The starting design was an 88-residue helical minibinder against the type IV pilus assembly protein PilZ from Gammaproteobacteria.

Target sequence: MSTSNDKRIHPRLIHRAPVLVVIPDSGKTERLQMQDFSSGGVFINCLNDTLPQIGDEIQIQTLEIEDAPVLDVKVVRVIPQKGFAVEFM

Starting design: QRRRRRRLSRRVRRFFRAVRRLLRRLPPYFRRFLKKLEEQIEFTDDSFHKLIFLVLMILARAAKKGKKKGAEEIKELKSLVEEFLEEQ

A model of the two together, with the target as the first chain:
């Protein structure tokens, strides 16, 4: 069995909070809910419709606090009927 | 009530103290964001995940600046965040 010395295991902290997702191509803004995060990124719930594709560069902004920074992120995982994960760029 | 009661765990207080120390060494934008956190977010065990996340967002914003003044501070903050994330 392969060892567990893989450094890709990142702790995740459950954090449910509203987030704006901005898709630069269409200019569309969607209010979605994040589910959890790690030091490198965020998982965002998205139950239906067209999901972004892996490799897409999008923007997110938490709605938990006024004037939160807008972050450039890249979609790195898509799970149909659940959502997608992004990594901070 | 006579003064705002704080029900912060020892871990939350240590985390926030370390964040303050590190953010003071970065450009003023980060200190202003810290003040906004203190004004808008209640510091409780239930809000700890929110505090960690908001600090992580500032780190992500700071790391985006290309050639980064404060790169050591950003790495230290990231390590601190990762340490606290491991404590589920």
């Amino acid at each position: 069995m392969s060892t567990s010395n893989d450094k890709r295991i990142h702790p995740r902290l459950i954090h449910r909070a509203p987030v704006l997702v901005v898709i630069p191509d269409s200019g569309k803004t969607e209010r979605l809910q994040m589910q959890d995060f790690s030091s490198g990124g965020v998982f965002i719930n998205c139950l239906n419709d067209t999901l972004p594709q892996i490799g897409d560069e999008i923007q997110i902004q938490t709605l938990e606090i006024e004037d939160a920074p807008v972050l450039d992120v890249k979609v790195v995982r898509v799970i149909p009927q659940k959502g997608f994960a992004v990594e901070f760029m | 009530q006579r003064r705002r009661r704080r029900r912060l765990s020892r871990r939350v207080r240590r985390f926030f103290r370390a964040v303050r120390r590190l953010l003071r060494r970065l450009p003023p934008y980060f200190r202003r964001f810290l003040k906004k956190l203190e004004e808008q977010i209640e510091f409780t065990d239930d809000s700890f995940h929110k505090l960690i996340f908001l600090v992580l967002m500032i780190l992500a914003r700071a790391a985006k600046k290309g050639k980064k003044k404060g790169a050591e501070e950003i790495k230290e903050l990231k390590s601190l965040v990762e340490e606290f994330l491991e404590e589920q």

All structures and binding effects described here came from computation, with no experimental measurement.

Binder helix 4 lay across a largely hydrophobic face of the target's strands. Its F53 nestled among target H15, M34, F37, V42 and T62, while its L56, M57 and A60 together covered target F37, S39, L71 and F88. Helix 3 ran beside a target loop, with binder F33, K36 and Q40 around target I65. From helix 5, binder L85 reached target L13, F37, S38 and S39.

Q40Y/L54M/K64Y/Q88F came out far behind the starting design in the prediction. The variant could not be placed reliably, so its contacts were unknown. Three polar side chains had become aromatic, and tyrosine lacked the charge that let binder K64 form a salt bridge with target D72, one possible cost.

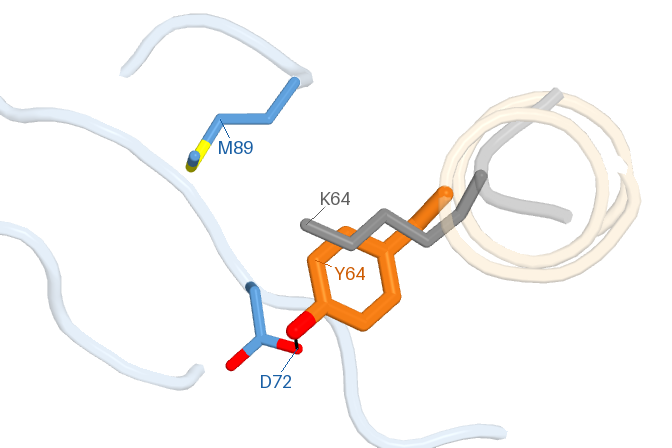
K64Y beside target D72 and M89, with the old side chain in gray, the new one in orange and target residues in blue. These views use one predicted model apiece and draw its polar contacts as dashes; the text goes by what most predictions agree on, which may be fewer bonds.

With K36A/M57L/A60V/L85F, predicted binding was much weaker, and no dependable arrangement emerged. Alanine could not keep the salt bridge from binder K36 to target D67. The other replacements stayed hydrophobic but reshaped side chains that had fitted against target L71, F88 and L13.

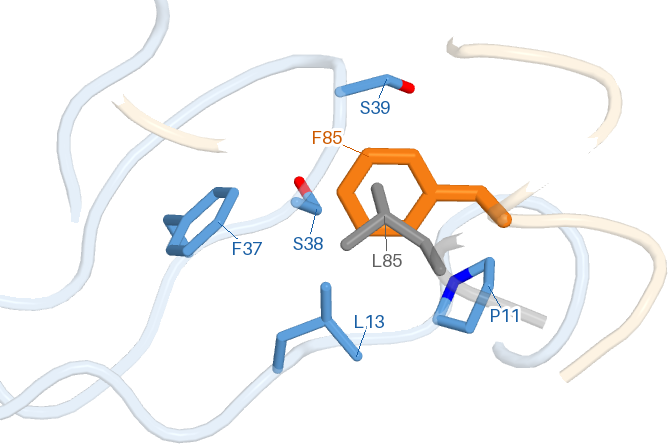
L85F with target P11, L13, F37, S38 and S39.

Y29V/L37M/L54F/L85V gave weaker predicted binding. Binder F54 made fuller contact with target I65 than leucine had, but binder K36 lost its contact there. The shorter V85 reached target P11 and L13 while giving up F37, S38 and S39, which suggested that reach mattered at this binder position.

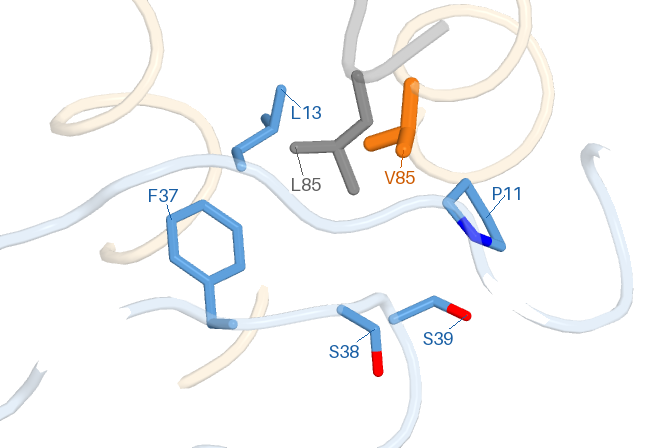
L85V near target P11, L13, F37, S38 and S39.

The pair H49I/K64N fell far behind in the prediction, leaving its placement uncertain. Binder H49 had rested against target L13, where a β-branched isoleucine may have fitted differently. Neutral asparagine also removed the charge that had paired with target D72. The two effects could not be separated.

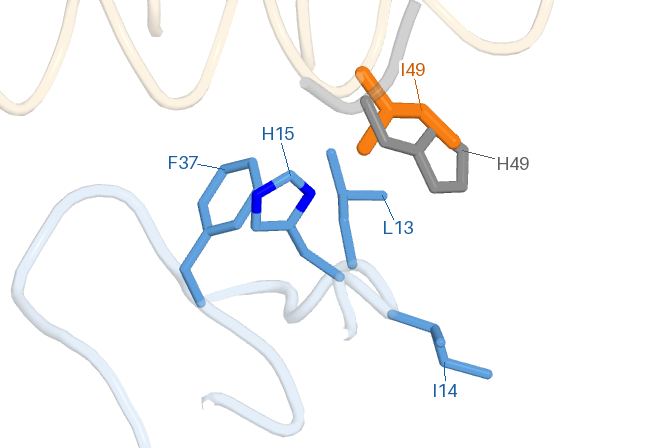
H49I alongside target L13, I14, H15 and F37.

Predicted binding was much weaker for K50R/L54K/K78H/E86Y, which yielded no trustworthy complex. Binder K50 had leaned on target H15, and the other three had only grazed the target. L54K might have put a charge too near hydrophobic target I65, but there were no new contacts to confirm this.

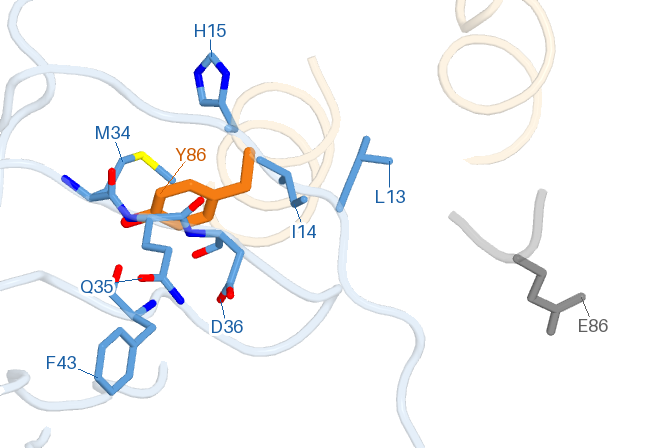
E86Y, with the variant superimposed on the earlier design's pose, and target L13, I14, H15, M34, Q35, D36 and F43.

H49F/L85F came out far behind in the prediction, without a settled position on the target. Both original binder residues had touched target L13. Two rigid phenyl rings may have crowded that area, since a hydrophobic patch still requires a matching shape.

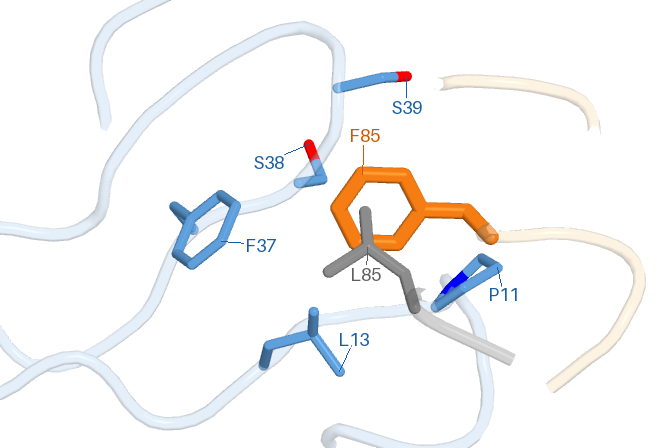
L85F shown against target P11, L13, F37, S38 and S39.

For Y29E/F33R/H49Y/L56W, predicted binding was much weaker and the interface could not be defined. Arginine put a charge where binder F33 had covered nonpolar target I65 and P69. Tryptophan added considerable bulk where binder L56 had met target F37, S39 and F88. Either could have contributed.

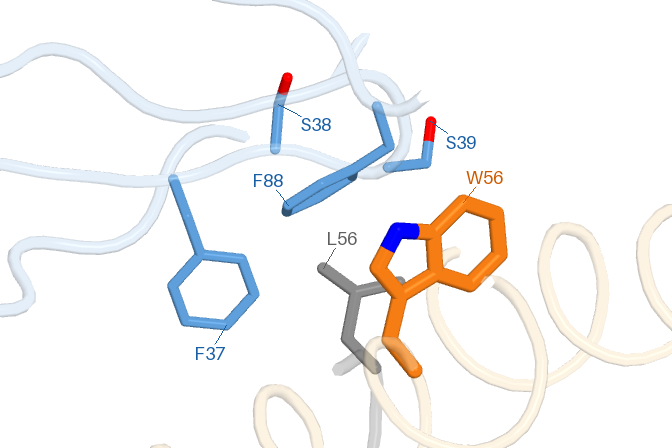
L56W with target F37, S38, S39 and F88.

K36R/L85M came out far ahead in the prediction. Binder R36 kept lysine's contact with target I65 and its salt bridge to D67, and now also lay against target E66 and D67 and hydrogen-bonded to the E66 backbone. Arginine's broad guanidinium group can serve several acceptors at once, which probably suited this acidic loop. Nearby, binder Q40 gained a hydrogen bond to target E66, and binder K50 gained contact with target E64.

The flexible M85 touched the same target residues as leucine had. The visible gains were therefore along the loop, although neither replacement was tested alone. This variant became the best design so far, and both replacements were carried forward.

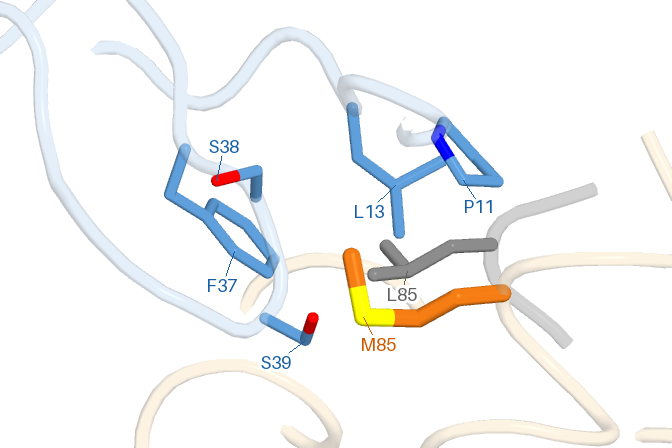
L85M among target P11, L13, F37, S38 and S39.

On that background, L37P/K50R/A60G/M85F made predicted binding much weaker, and no reliable complex formed. Proline and glycine both tend to destabilize helices, and here they replaced binder residues touching target I65 and target L71 and F88, respectively. Phenylalanine at binder position 85 again accompanied a large loss, though never in isolation.

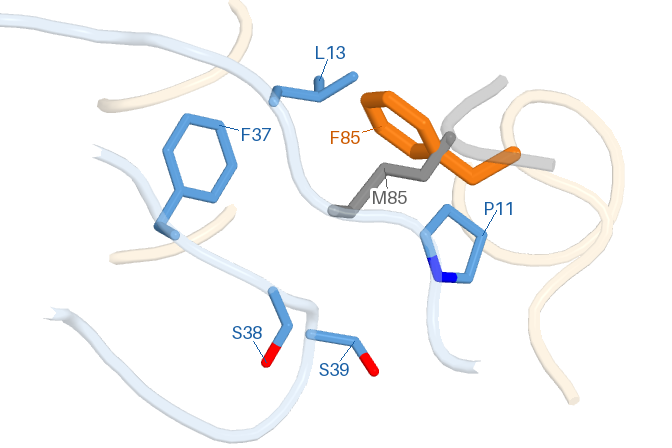
M85F with target P11, L13, F37, S38 and S39, the variant overlaid on the earlier design's pose.

R36I/I41L/L56D/M57D landed far behind the best design so far in the prediction, its placement unresolved. Binder L56 and M57 had covered target F37, L71 and F88, where burying aspartates would mean stripping water from unpaired charges. Isoleucine also could not reproduce the polar bonds from binder R36 to the target loop.

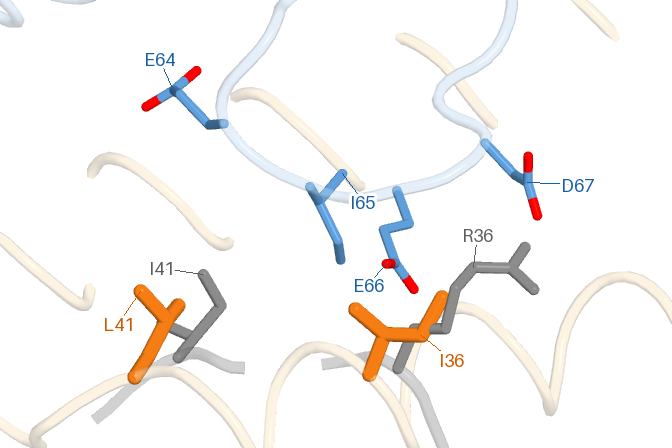
R36I and I41L with target E64, I65, E66 and D67, the variant set onto the earlier design's pose.

Q40K/K50L/R61W/Q88V had much weaker predicted binding. Binder L50, W61 and V88 kept their predecessors' target partners, but K40 exchanged glutamine's hydrogen bonds to target E66 for contact with target I65. Binder R36 also lost its bond to the target E66 backbone, and binder L54 its contacts with the loop. These losses may have outweighed the added contacts of binder M57 and K64.

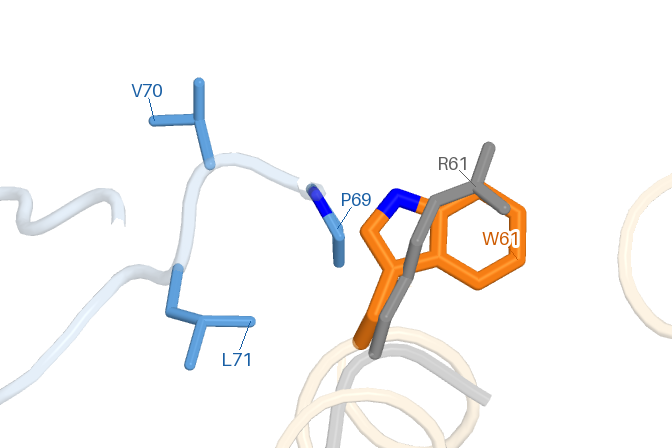
R61W beside target P69, V70 and L71.

The prediction put F33R/Q40K far behind. Binder R33 left target I65, which phenylalanine had covered, and only brushed target E66 and D67. Binder K40 and R36 both lacked the earlier hydrogen bonds to target E66. Extra positive charge near the acidic loop was apparently no substitute for well-placed bonds and nonpolar cover.

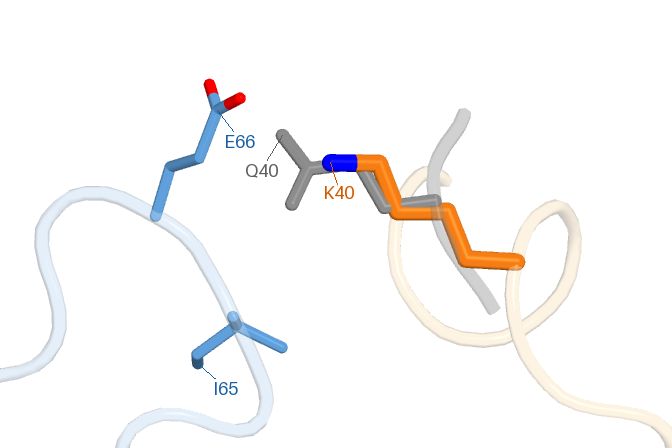
Q40K next to target I65 and E66.

With L56R/M57W/A60L/E82L, predicted binding was much weaker. Binder W57 spread over target I60, Q61, T62, P69 and L71 and bonded to the P69 backbone. Binder R56 bonded to the target S39 backbone but gave up leucine's contacts with target F37 and F88, while binder H49 lost target L13 and I14. The new interactions seemed to come at the expense of the existing fit.

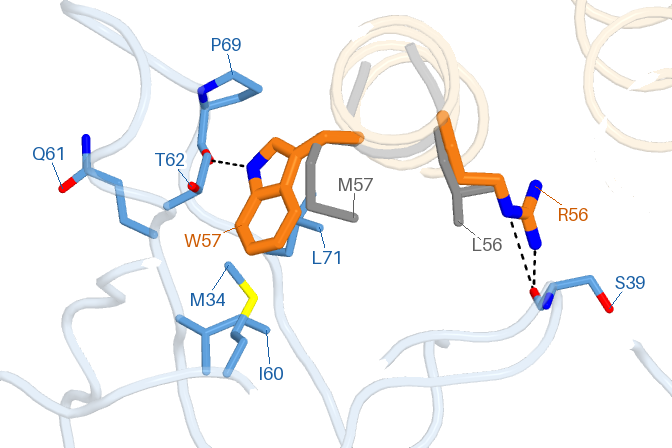
M57W and L56R with target M34, S39, I60, Q61, T62, P69 and L71.

R36Y/K50R/I52Y/I58L trailed far behind in the prediction and could not be positioned with confidence. Tyrosine could not supply the salt bridge from binder R36 to target D67. A second tyrosine may have been too large where binder I52 had met target L13 and F37.

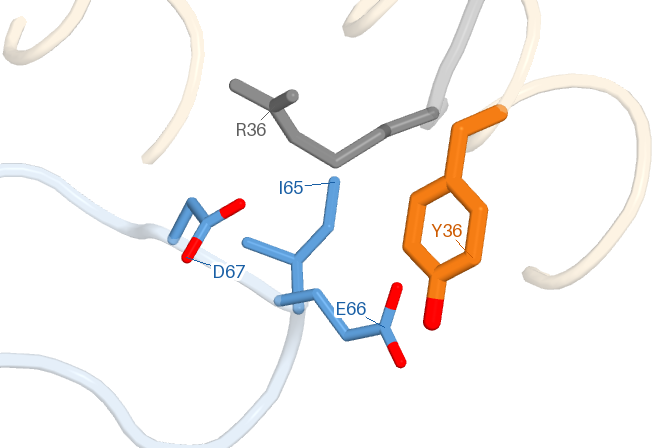
R36Y with target I65, E66 and D67, the variant superimposed on the earlier design's pose.

Q40F/K50P/L54F/E86D left predicted binding much weaker. Both new phenylalanines lay against target I65, but binder L37 lost that contact, and the hydrogen bonds from binder Q40 to target E66 disappeared. Binder P50 kept target H15 but lost target E64, and may also have strained helix 4.

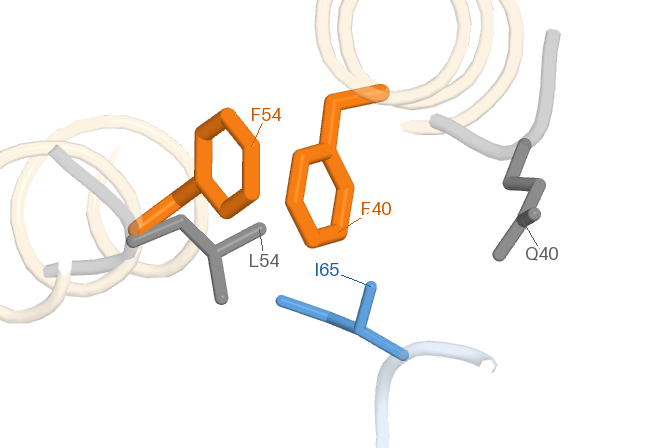
Q40F and L54F around target I65, with the old binder overlaid on the new pose.

R36N/L37I/H49N/K75R came out behind in the prediction. The short N36 lost arginine's bonds to target E66 and D67, and both it and binder I37 only skimmed target I65. Binder N49 preserved histidine's contact with target L13 and its hydrogen bond to the target I14 backbone, while binder position 75 made no lasting contact either way. The looser hold on the loop was the likeliest cause, despite a new bond from binder E82 to target S39.

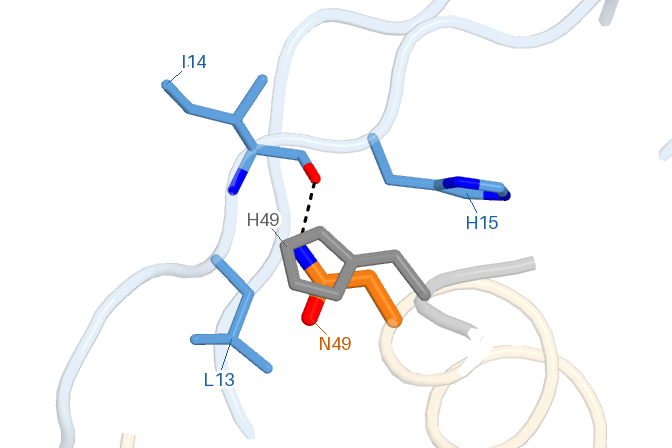
H49N with target L13, I14 and H15.

Predicted binding was much weaker with I52L/F53K/R61K/E86Q, and no credible arrangement was found. Three replacements were fairly conservative, whereas F53K put a charge into the largely nonpolar pocket that included target M34, F37 and V42. That made it the main suspect, though it was not tested separately.

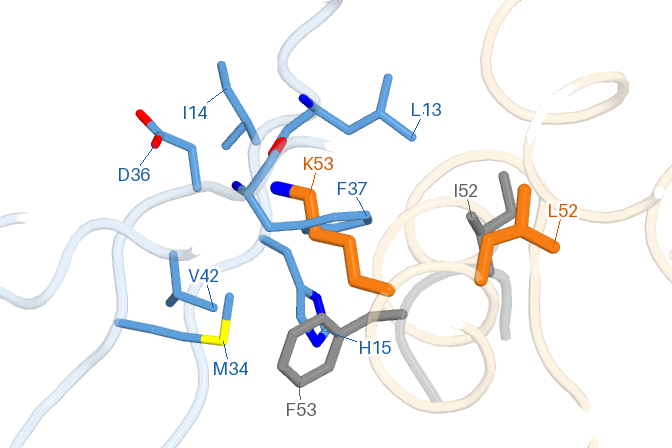
F53K and I52L with target L13, I14, H15, M34, D36, F37 and V42, the variant placed on the earlier design's pose.

Predicted binding was stronger with H49N/K50R/I52L/A60K, and all four replacements were kept. Binder R50 stayed against target H15 and formed a salt bridge with target E64. Binder K60 retained alanine's contacts with target L71 and F88 and added a hydrogen bond to the target S39 backbone, as a long hydrocarbon stem with a polar tip can. Binder N49 held the same partners as histidine, while L52 drew back from target L13 and F37.

The new polar bonds plausibly explained the gain, but no single replacement could be credited. H49N, K50R and I52L had each appeared in losing variants, so a combination's failure had said little about its individual members.

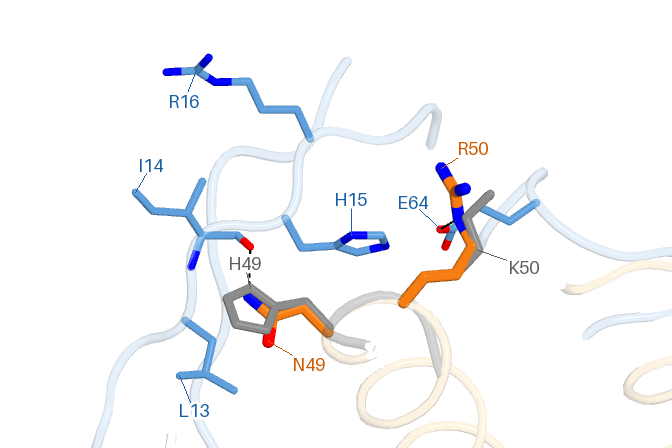
H49N and K50R with target L13, I14, H15, R16 and E64.

The best design overall carried K36R/H49N/K50R/I52L/A60K/L85M. Its predicted binding was much stronger than that of the starting design, and its interface was modelled with confidence.

Final design: QRRRRRRLSRRVRRFFRAVRRLLRRLPPYFRRFLKRLEEQIEFTDDSFNRLLFLVLMILKRAAKKGKKKGAEEIKELKSLVEEFMEEQ

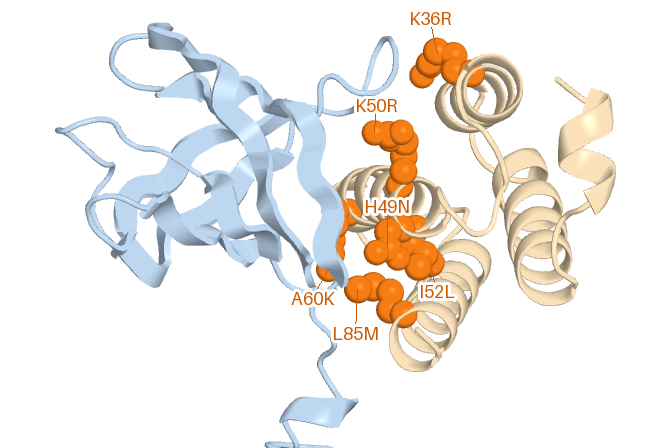
The whole final complex, with the target in pale blue, the binder in pale orange and side chains that differ from the start as orange spheres.

Taken together, the predictions favored a hydrophobic center on binder helix 4: phenylalanine at 53 for the pocket around target M34, F37 and V42, with leucine at 56 and methionine at 57 over target F37, L71 and F88. They favored nonpolar binder residues at 33, 37 and 54 around target I65, and a long, flexible methionine at 85 spanning target L13 and F37 to S39. Around that center, they favored polar side chains able to reach specific partners: binder R36 and Q40 for target E66 and D67, binder R50 for target E64, and binder K64 for target D72, with binder N49 and K60 bonding to the target backbone at I14 and S39.

What to avoid was less certain, because every variant combined replacements. The predictions disfavored variants with charges at binder positions 33, 53, 54, 56 or 57, aromatic rings at 40 or 85, phenylalanine or tyrosine at 49, or proline within the contacting helices. They also disfavored giving up the hydrogen bonds to the target's acidic loop, even in exchange for more hydrophobic bulk or positive charge.